The site on this target, a putative 4-hydroxy-4-methyl-2-oxoglutarate aldolase from Pseudomonadota, poses a mixed chemical problem. Acidic side chains, which are costly to strip of water, lie among nonpolar valines and phenylalanines, next to a polar loop and a strand with backbone groups available for pairing. The binder facing this surface is a 125-residue nanobody.

Target sequence: MTNWQDPRYKELSTAEISDALDFFGLPGPAHGLGCVTGDHKIMGRAFTVRFAPVDPLNAGTVGDFIDDVEETEIIVLDNEGRTDCTVWGGILSQIAKRKNLRGTVIHGVCRDSHEAMDCGYPIFSRGTFMRTGKDRVQVEEVGGAVSLGDVRVNPGDLLVGDRDGVVVIPFSRVLEVLERAVKTRQAEQDIIQATESGSSLRAAREALGYHTLQRKQAGQA

Starting nanobody: QVQLQESGGGLVQAGGSLRLSCAASGRNGYFLIMGWFRKAPGKEREFVAAIRVSGGPTYYADSVKGRFAFSRDNAKNTVYLQMNSLKPEDTAVYYCVADRRLNIDLENPNDWRYWGQGTQVTVSS

A model of the two together, with the target as the first chain:
Amino acid sequence: MTNWQDPRYKELSTAEISDALDFFGLPGPAHGLGCVTGDHKIMGRAFTVRFAPVDPLNAGTVGDFIDDVEETEIIVLDNEGRTDCTVWGGILSQIAKRKNLRGTVIHGVCRDSHEAMDCGYPIFSRGTFMRTGKDRVQVEEVGGAVSLGDVRVNPGDLLVGDRDGVVVIPFSRVLEVLERAVKTRQAEQDIIQATESGSSLRAAREALGYHTLQRKQAGQA
Amino acid sequence: QVQLQESGGGLVQAGGSLRLSCAASGRNGYFLIMGWFRKAPGKEREFVAAIRVSGGPTYYADSVKGRFAFSRDNAKNTVYLQMNSLKPEDTAVYYCVADRRLNIDLENPNDWRYWGQGTQVTVSS
């Protein structure tokens, strides 16, 4: 049983987690995504939905998947990074807030972002656009692997989002990545304290072994 | 964990009717398609019918077209197979099936990820 909700982990930034992923040689930072509905910190497990262009021979819909999302989960919508139509709007934002969901991350765009801002619902995306995905795209798979930028997201992977963007942690590696990130956070706080006491940055980093902490983990776990 | 539970099987005389139902239990997830397969003694699993749960066409095997009707309860994630004009060759274990992918090979039993336990239907001469 992995306790990814330990209070020590909730304070971690995406930058600290990114550095931990680098230590282990893992991908994770999702390029091109930011919070479009305010300044939110989110952490939760991925509920994945993949979209594809509409198939007129086997037409589907943009889906009702939200009824099956659990409150510790983050909805991850993969619209192939498209910015010309949306897969999330104001109705879904209000329902998601009412269900106490952790947020929505979109490989693509959303609309009605003011409604999500007004109710305090976190949305991370490539931006906003007003044009519906209805009759342009359809839900093709729920609960499979998806993409956020160049990063693979498997269902149940841990997502963390903040002002700097979104990072994905493979759930099978989540405890070691989070614990490493806690170590890095402590070392950085120790460096800051040393510089507040008069040390140069170079001297503080050398004394604390900071550059060695950030080396790739291959062979140095 | 999602589980599919069939009910409504039993013994019926030729020409009779039965209604099978299939309900999901546990964490249901969003199924995009649901269906039925059957396995008769000495035969491989055979596609019977499928329905897209968010709308769209219903599909039937040629052997059951016009006799079987597949429907969905829009509120309960439950599907029904109304089987009319039953024949002895309809005797089989009937399995509820589902998938969270939209485009699968409907007639290939190995493409479907979620399977029920099965319910026996016996049609006597």

Every structure and every change in binding here is computed rather than measured. Residues are numbered sequentially along each chain, not by an antibody scheme.

In the starting design, our first lead, the binder's CDR1 loop meets acidic and nonpolar residues, CDR2 meets the target loop around Asn58, and CDR3 pairs with the target backbone at Glu140 and Val142.

## Mutant 1: D105N

Binder Asp105, in CDR3, has no lasting contact with the target. When you put D105N into the binder, predicted affinity holds. Asn105 finds no partner either, so this charge seems to matter little. The starting design remains the current lead.

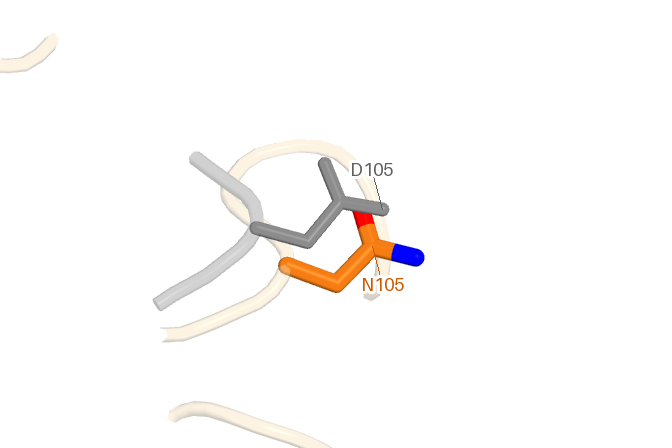
D105N, with no target residue near enough to draw; close-ups show the old side chain in gray, the new in orange and target residues in blue. Throughout, dashed lines are the polar contacts of just the one model drawn; a bond that most other predictions lack is treated as absent in the text.

## Mutant 2: L32Y

Leu32, in CDR1, rests against target Val139, Glu141 and Val142. With L32Y, modelled affinity worsens sharply. No reliable binding arrangement emerges, perhaps because the larger ring cannot fit where leucine sits. The mutation is dropped.

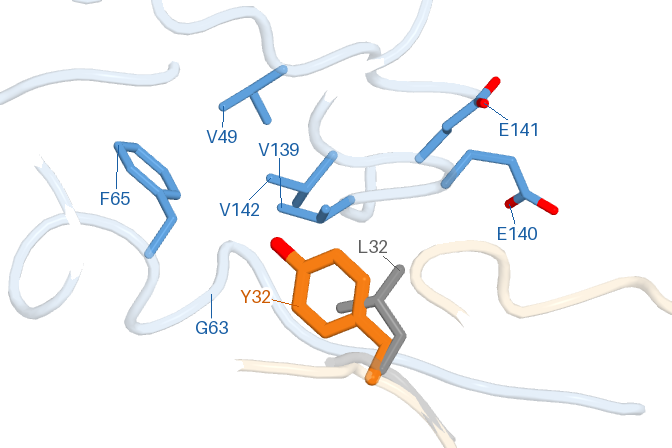
L32Y laid onto the earlier design's pose, with target Val49, Gly63, Phe65 and Val139 through Val142.

## Mutant 3: N28R

Asn28, in CDR1, only grazes target Asp68. N28R is predicted to be strongly favorable for binding. Arg28 lies against target Phe47 and forms salt bridges with Glu70 and Glu73. Arginine probably suits this patch because its long side chain can cover a ring while bringing positive charge to the carboxylates. This mutant becomes the current lead.

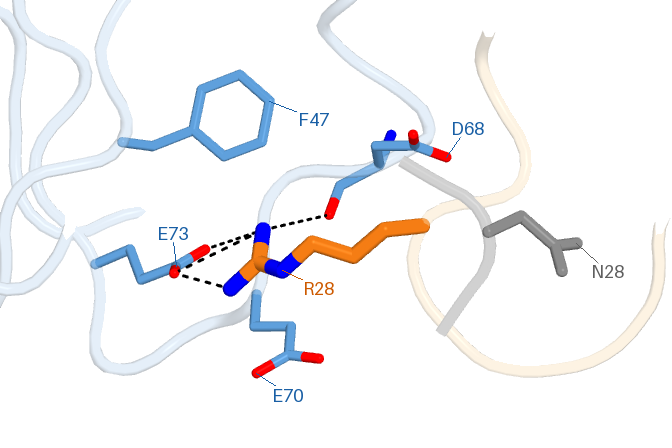
N28R with target Phe47, Asp68, Glu70 and Glu73.

## Mutant 4: R28G/S54Q

Binder Arg28 engages target Phe47, Glu70 and Glu73, while Ser54, in CDR2, touches target Thr61. When you put in R28G/S54Q, predicted affinity falls steeply. Gly28 keeps none of arginine's contacts, and Gln54 leans on target Asp64. Losing the salt bridges is a plausible cost, but the two effects cannot be separated here. Neither mutation is kept.

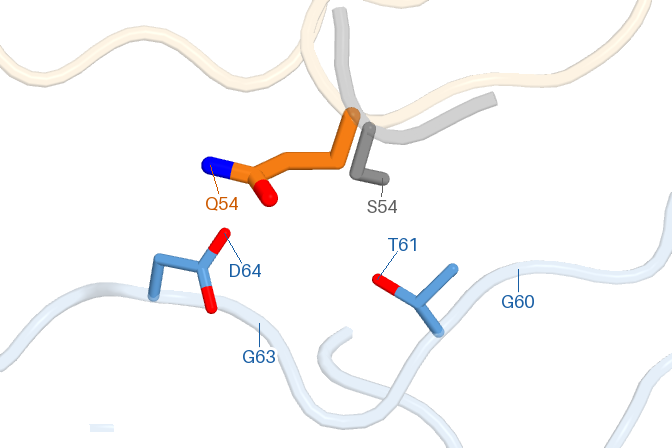
S54Q with target Gly60, Thr61, Gly63 and Asp64.

## Mutant 5: Y30H/R52Q

Tyr30, in CDR1, nestles among target Asp64, Phe65, Asp68 and Val142. Arg52, in CDR2, touches target Asn58 and hydrogen-bonds to its backbone. With Y30H/R52Q, computed affinity is much worse.

His30 keeps those neighbors and hydrogen-bonds to both aspartates, while Gln52 bonds to target Asn58 and the Ala59 backbone. Binder Arg113 gains a salt bridge to target Glu141, and binder Leu102 loses its packing against Glu140. The new polar contacts may not repay the loss of larger side chains, though neither mutation can be singled out. The current lead stands.

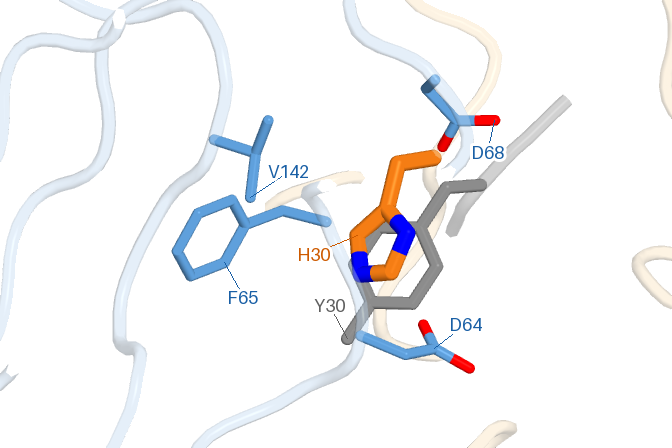
Y30H with target Asp64, Phe65, Asp68 and Val142.

## Mutant 6: R113N

Arg113, in CDR3, pairs with target Glu141 in the starting design but has no steady partner in the current lead. R113N is predicted to be favorable for binding. Asn113 also lacks a steady partner, so the contacts do not explain the gain. The current lead now carries N28R/R113N.

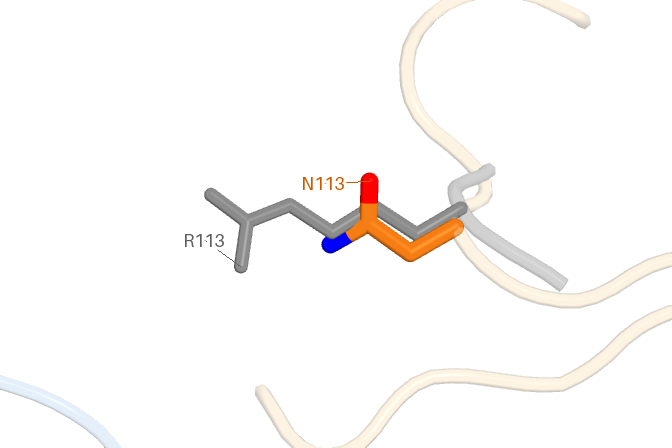
R113N, with no target residue close enough to show.

## Mutant 7: S54Q

In the current lead, binder Ser54 sits against target Gly60. When you introduce S54Q alone, expected affinity drops a long way. Gln54 hydrogen-bonds to target Thr61 and Asp64 and presses on Gly63 and Asp64. Elsewhere, binder Tyr30 gains packing with target Asp68, while binder Arg100 loses packing with target Val142. In this background, the longer side chain may shift the binder at the expense of the strand. Serine stays.

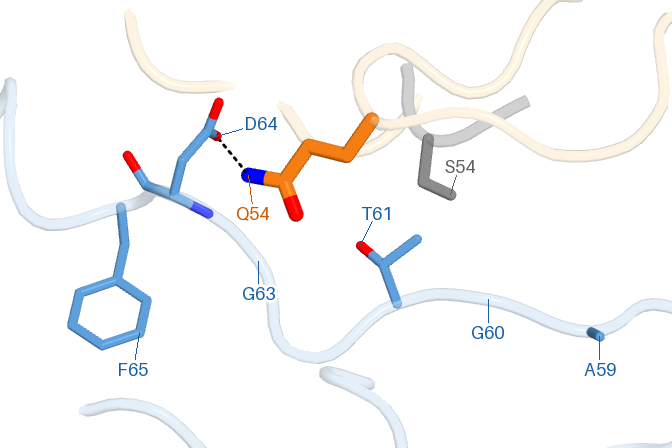
S54Q with target Ala59, Gly60, Thr61, Gly63, Asp64 and Phe65.

## Mutant 8: L32W/L102K

Binder Leu32 contacts target Val139, Glu140 and Glu141. Leu102, in CDR3, rests on target Glu140 and pairs with it backbone to backbone. With L32W/L102K, modelled affinity worsens greatly. The binder cannot be placed with confidence, so there are no new contacts to read. Tryptophan may fit poorly, as tyrosine seems to, but the lysine could also contribute. Both are discarded.

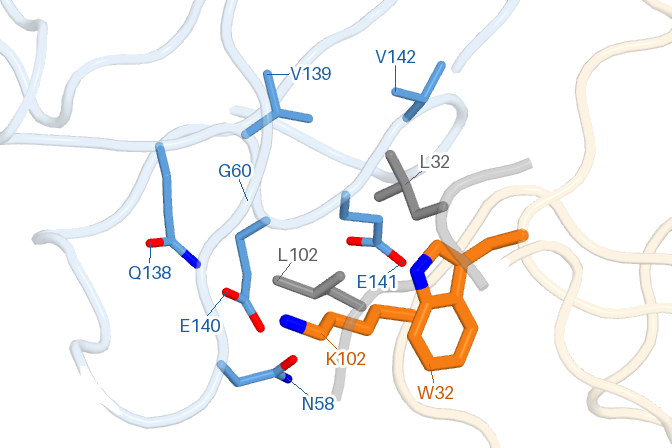
L32W/L102K with target Asn58, Gly60 and Gln138 through Val142.

## Mutant 9: R27Y/L32N

Arg27, in CDR1, forms a salt bridge with target Glu70, and binder Leu32 lies along target Val139 through Glu141. R27Y/L32N is computed to be highly unfavorable for binding. Again the complex has no dependable geometry. One mutation removes a complementary charge and the other makes a nonpolar contact residue polar, so either could be responsible. The current lead is unchanged.

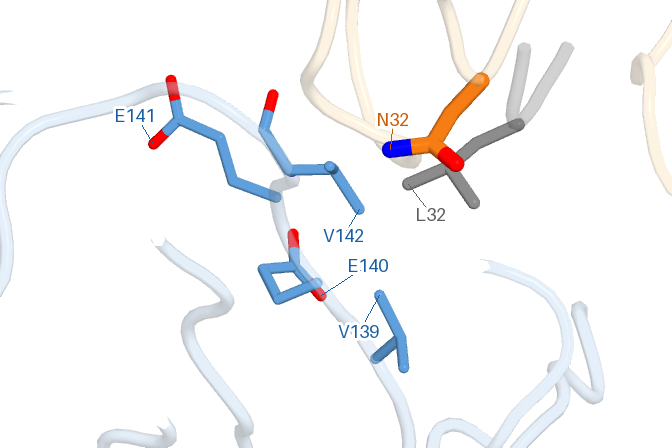
L32N with target Val139, Glu140, Glu141 and Val142.

## Mutant 10: G29S/P57N

Gly29, in CDR1, hydrogen-bonds through its backbone to target Asp68, while Pro57, in CDR2, has no stable target contact. When you put G29S/P57N into the binder, predicted affinity rises.

Ser29 keeps the backbone bond, and binder Asn57 now touches and hydrogen-bonds to target Asn58. Binder Tyr30 also reaches target Gly63, and binder Ser54 bonds to target Thr61. A closer polar match to this loop may explain the gain, but neither mutation is tested alone. Both join the current lead.

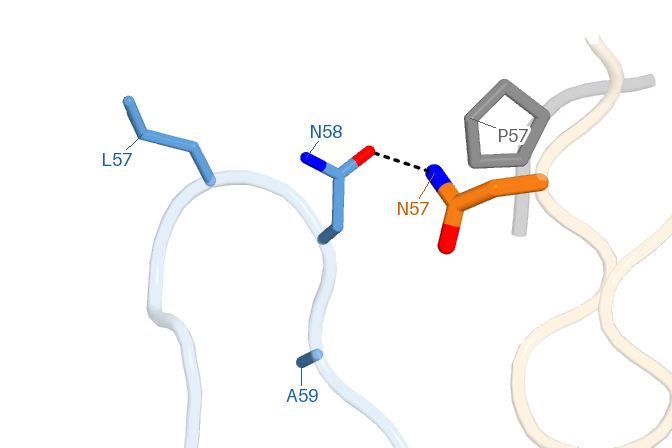
Binder mutation P57N with target Leu57, Asn58 and Ala59.

## Mutant 11: S54Q

Binder Ser54 now both touches and hydrogen-bonds to target Thr61. With S54Q in this background, predicted affinity is maintained. Gln54 bonds to target Thr61 and Asp64 and lies against Thr61 and Gly63. The contrast with mutant 7 suggests that G29S/P57N changes how glutamine is accommodated: a mutation's effect depends on the sequence around it. The current lead keeps serine.

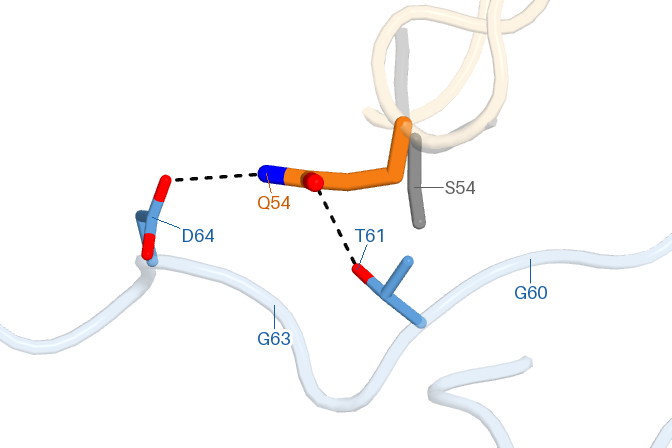
S54Q beside target Gly60, Thr61, Gly63 and Asp64.

## Mutant 12: S54Q/D105N

This pair replaces binder Ser54, bonded to target Thr61, and binder Asp105, which has no steady partner. S54Q/D105N is predicted to be neutral for binding. Gln54 touches target Thr61 and Gly63 and bonds to Asp64, while Asn105 stays unengaged. The new hydrogen bond may simply substitute for the old one. Neither mutation is carried forward.

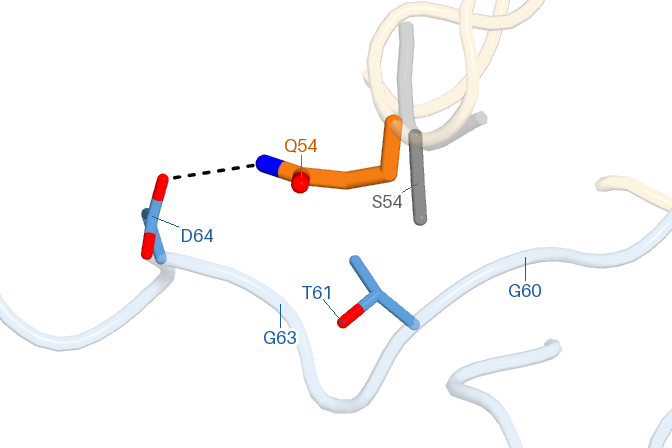
S54Q among target Gly60, Thr61, Gly63 and Asp64.

## Mutant 13: R28F/R52T

Binder Arg28 covers target Phe47, bonds to the Asp68 backbone and pairs with Glu73. Binder Arg52 holds the backbone of target Asn58. When you put in R28F/R52T, computed affinity falls sharply.

Phe28 retains only the Phe47 contact, and Thr52 scarcely reaches Asn58. Binder Arg27 picks up target Glu73 and binder Tyr30 gains packing with Asp68, but Tyr30 loses Gly63 and its bond to the Asp64 backbone, and binder Ser29 loses its bond to Asp68. Both arginines may help support this network, though their shares are unknown. The current lead stays.

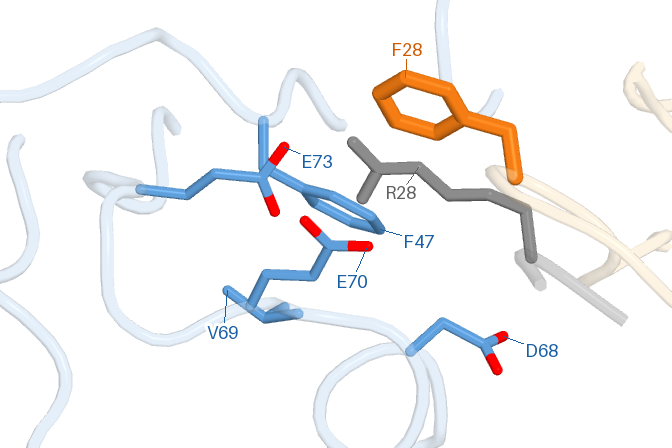
R28F with target Phe47, Asp68, Val69, Glu70 and Glu73.

## Mutant 14: L32H

Binder Leu32 fits against the target strand from Val139 to Val142. With L32H, modelled affinity is far worse. No trustworthy placement results, and histidine's flat, polar ring is probably a poor stand-in for a branched hydrocarbon. Leucine is retained.

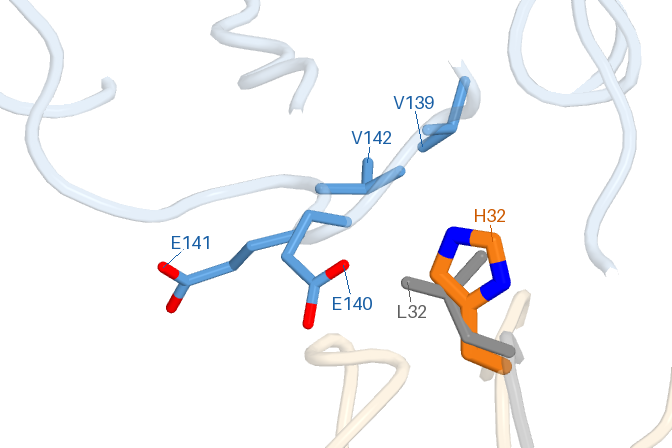
L32H with target Val139, Glu140, Glu141 and Val142.

## The final design and what the target favors

The best design overall is mutant 10, which carries N28R/G29S/P57N/R113N. It is predicted to bind far better than the start, and its interface is modelled with confidence.

Final sequence: QVQLQESGGGLVQAGGSLRLSCAASGRRSYFLIMGWFRKAPGKEREFVAAIRVSGGNTYYADSVKGRFAFSRDNAKNTVYLQMNSLKPEDTAVYYCVADRRLNIDLENPNDWNYWGQGTQVTVSS

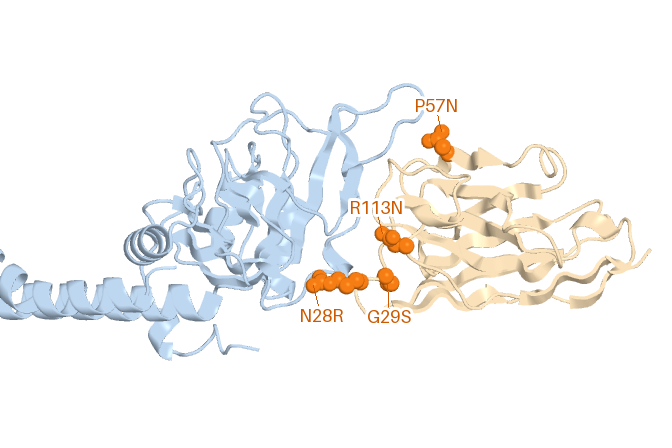
The final complex, with the target in pale blue, the binder in pale orange and side chains that differ from the start as orange spheres.

The predictions favor long, positive side chains facing target Glu70 and Glu73, supplied by binder Arg27 and Arg28, with the clearest evidence at position 28. They favor leucine at binder position 32 against the target strand, where binder Arg100 and Leu102 add backbone hydrogen bonds. Binder Tyr30 spans target Phe65 and Val142, while polar Arg52, Ser54 and Asn57 engage target Asn58 and Thr61. Support for binder Arg27, Ser29, Tyr30, Arg52, Asn57 and Leu102 comes only from paired mutations, and Asn113 is favored without an evident contact.

The predictions argue against rings at binder position 32, and against double mutations that strip out Arg27, Arg28 or Arg52. Glutamine at position 54 is at best neutral, a reminder that extra hydrogen bonds alone do not ensure tighter predicted binding.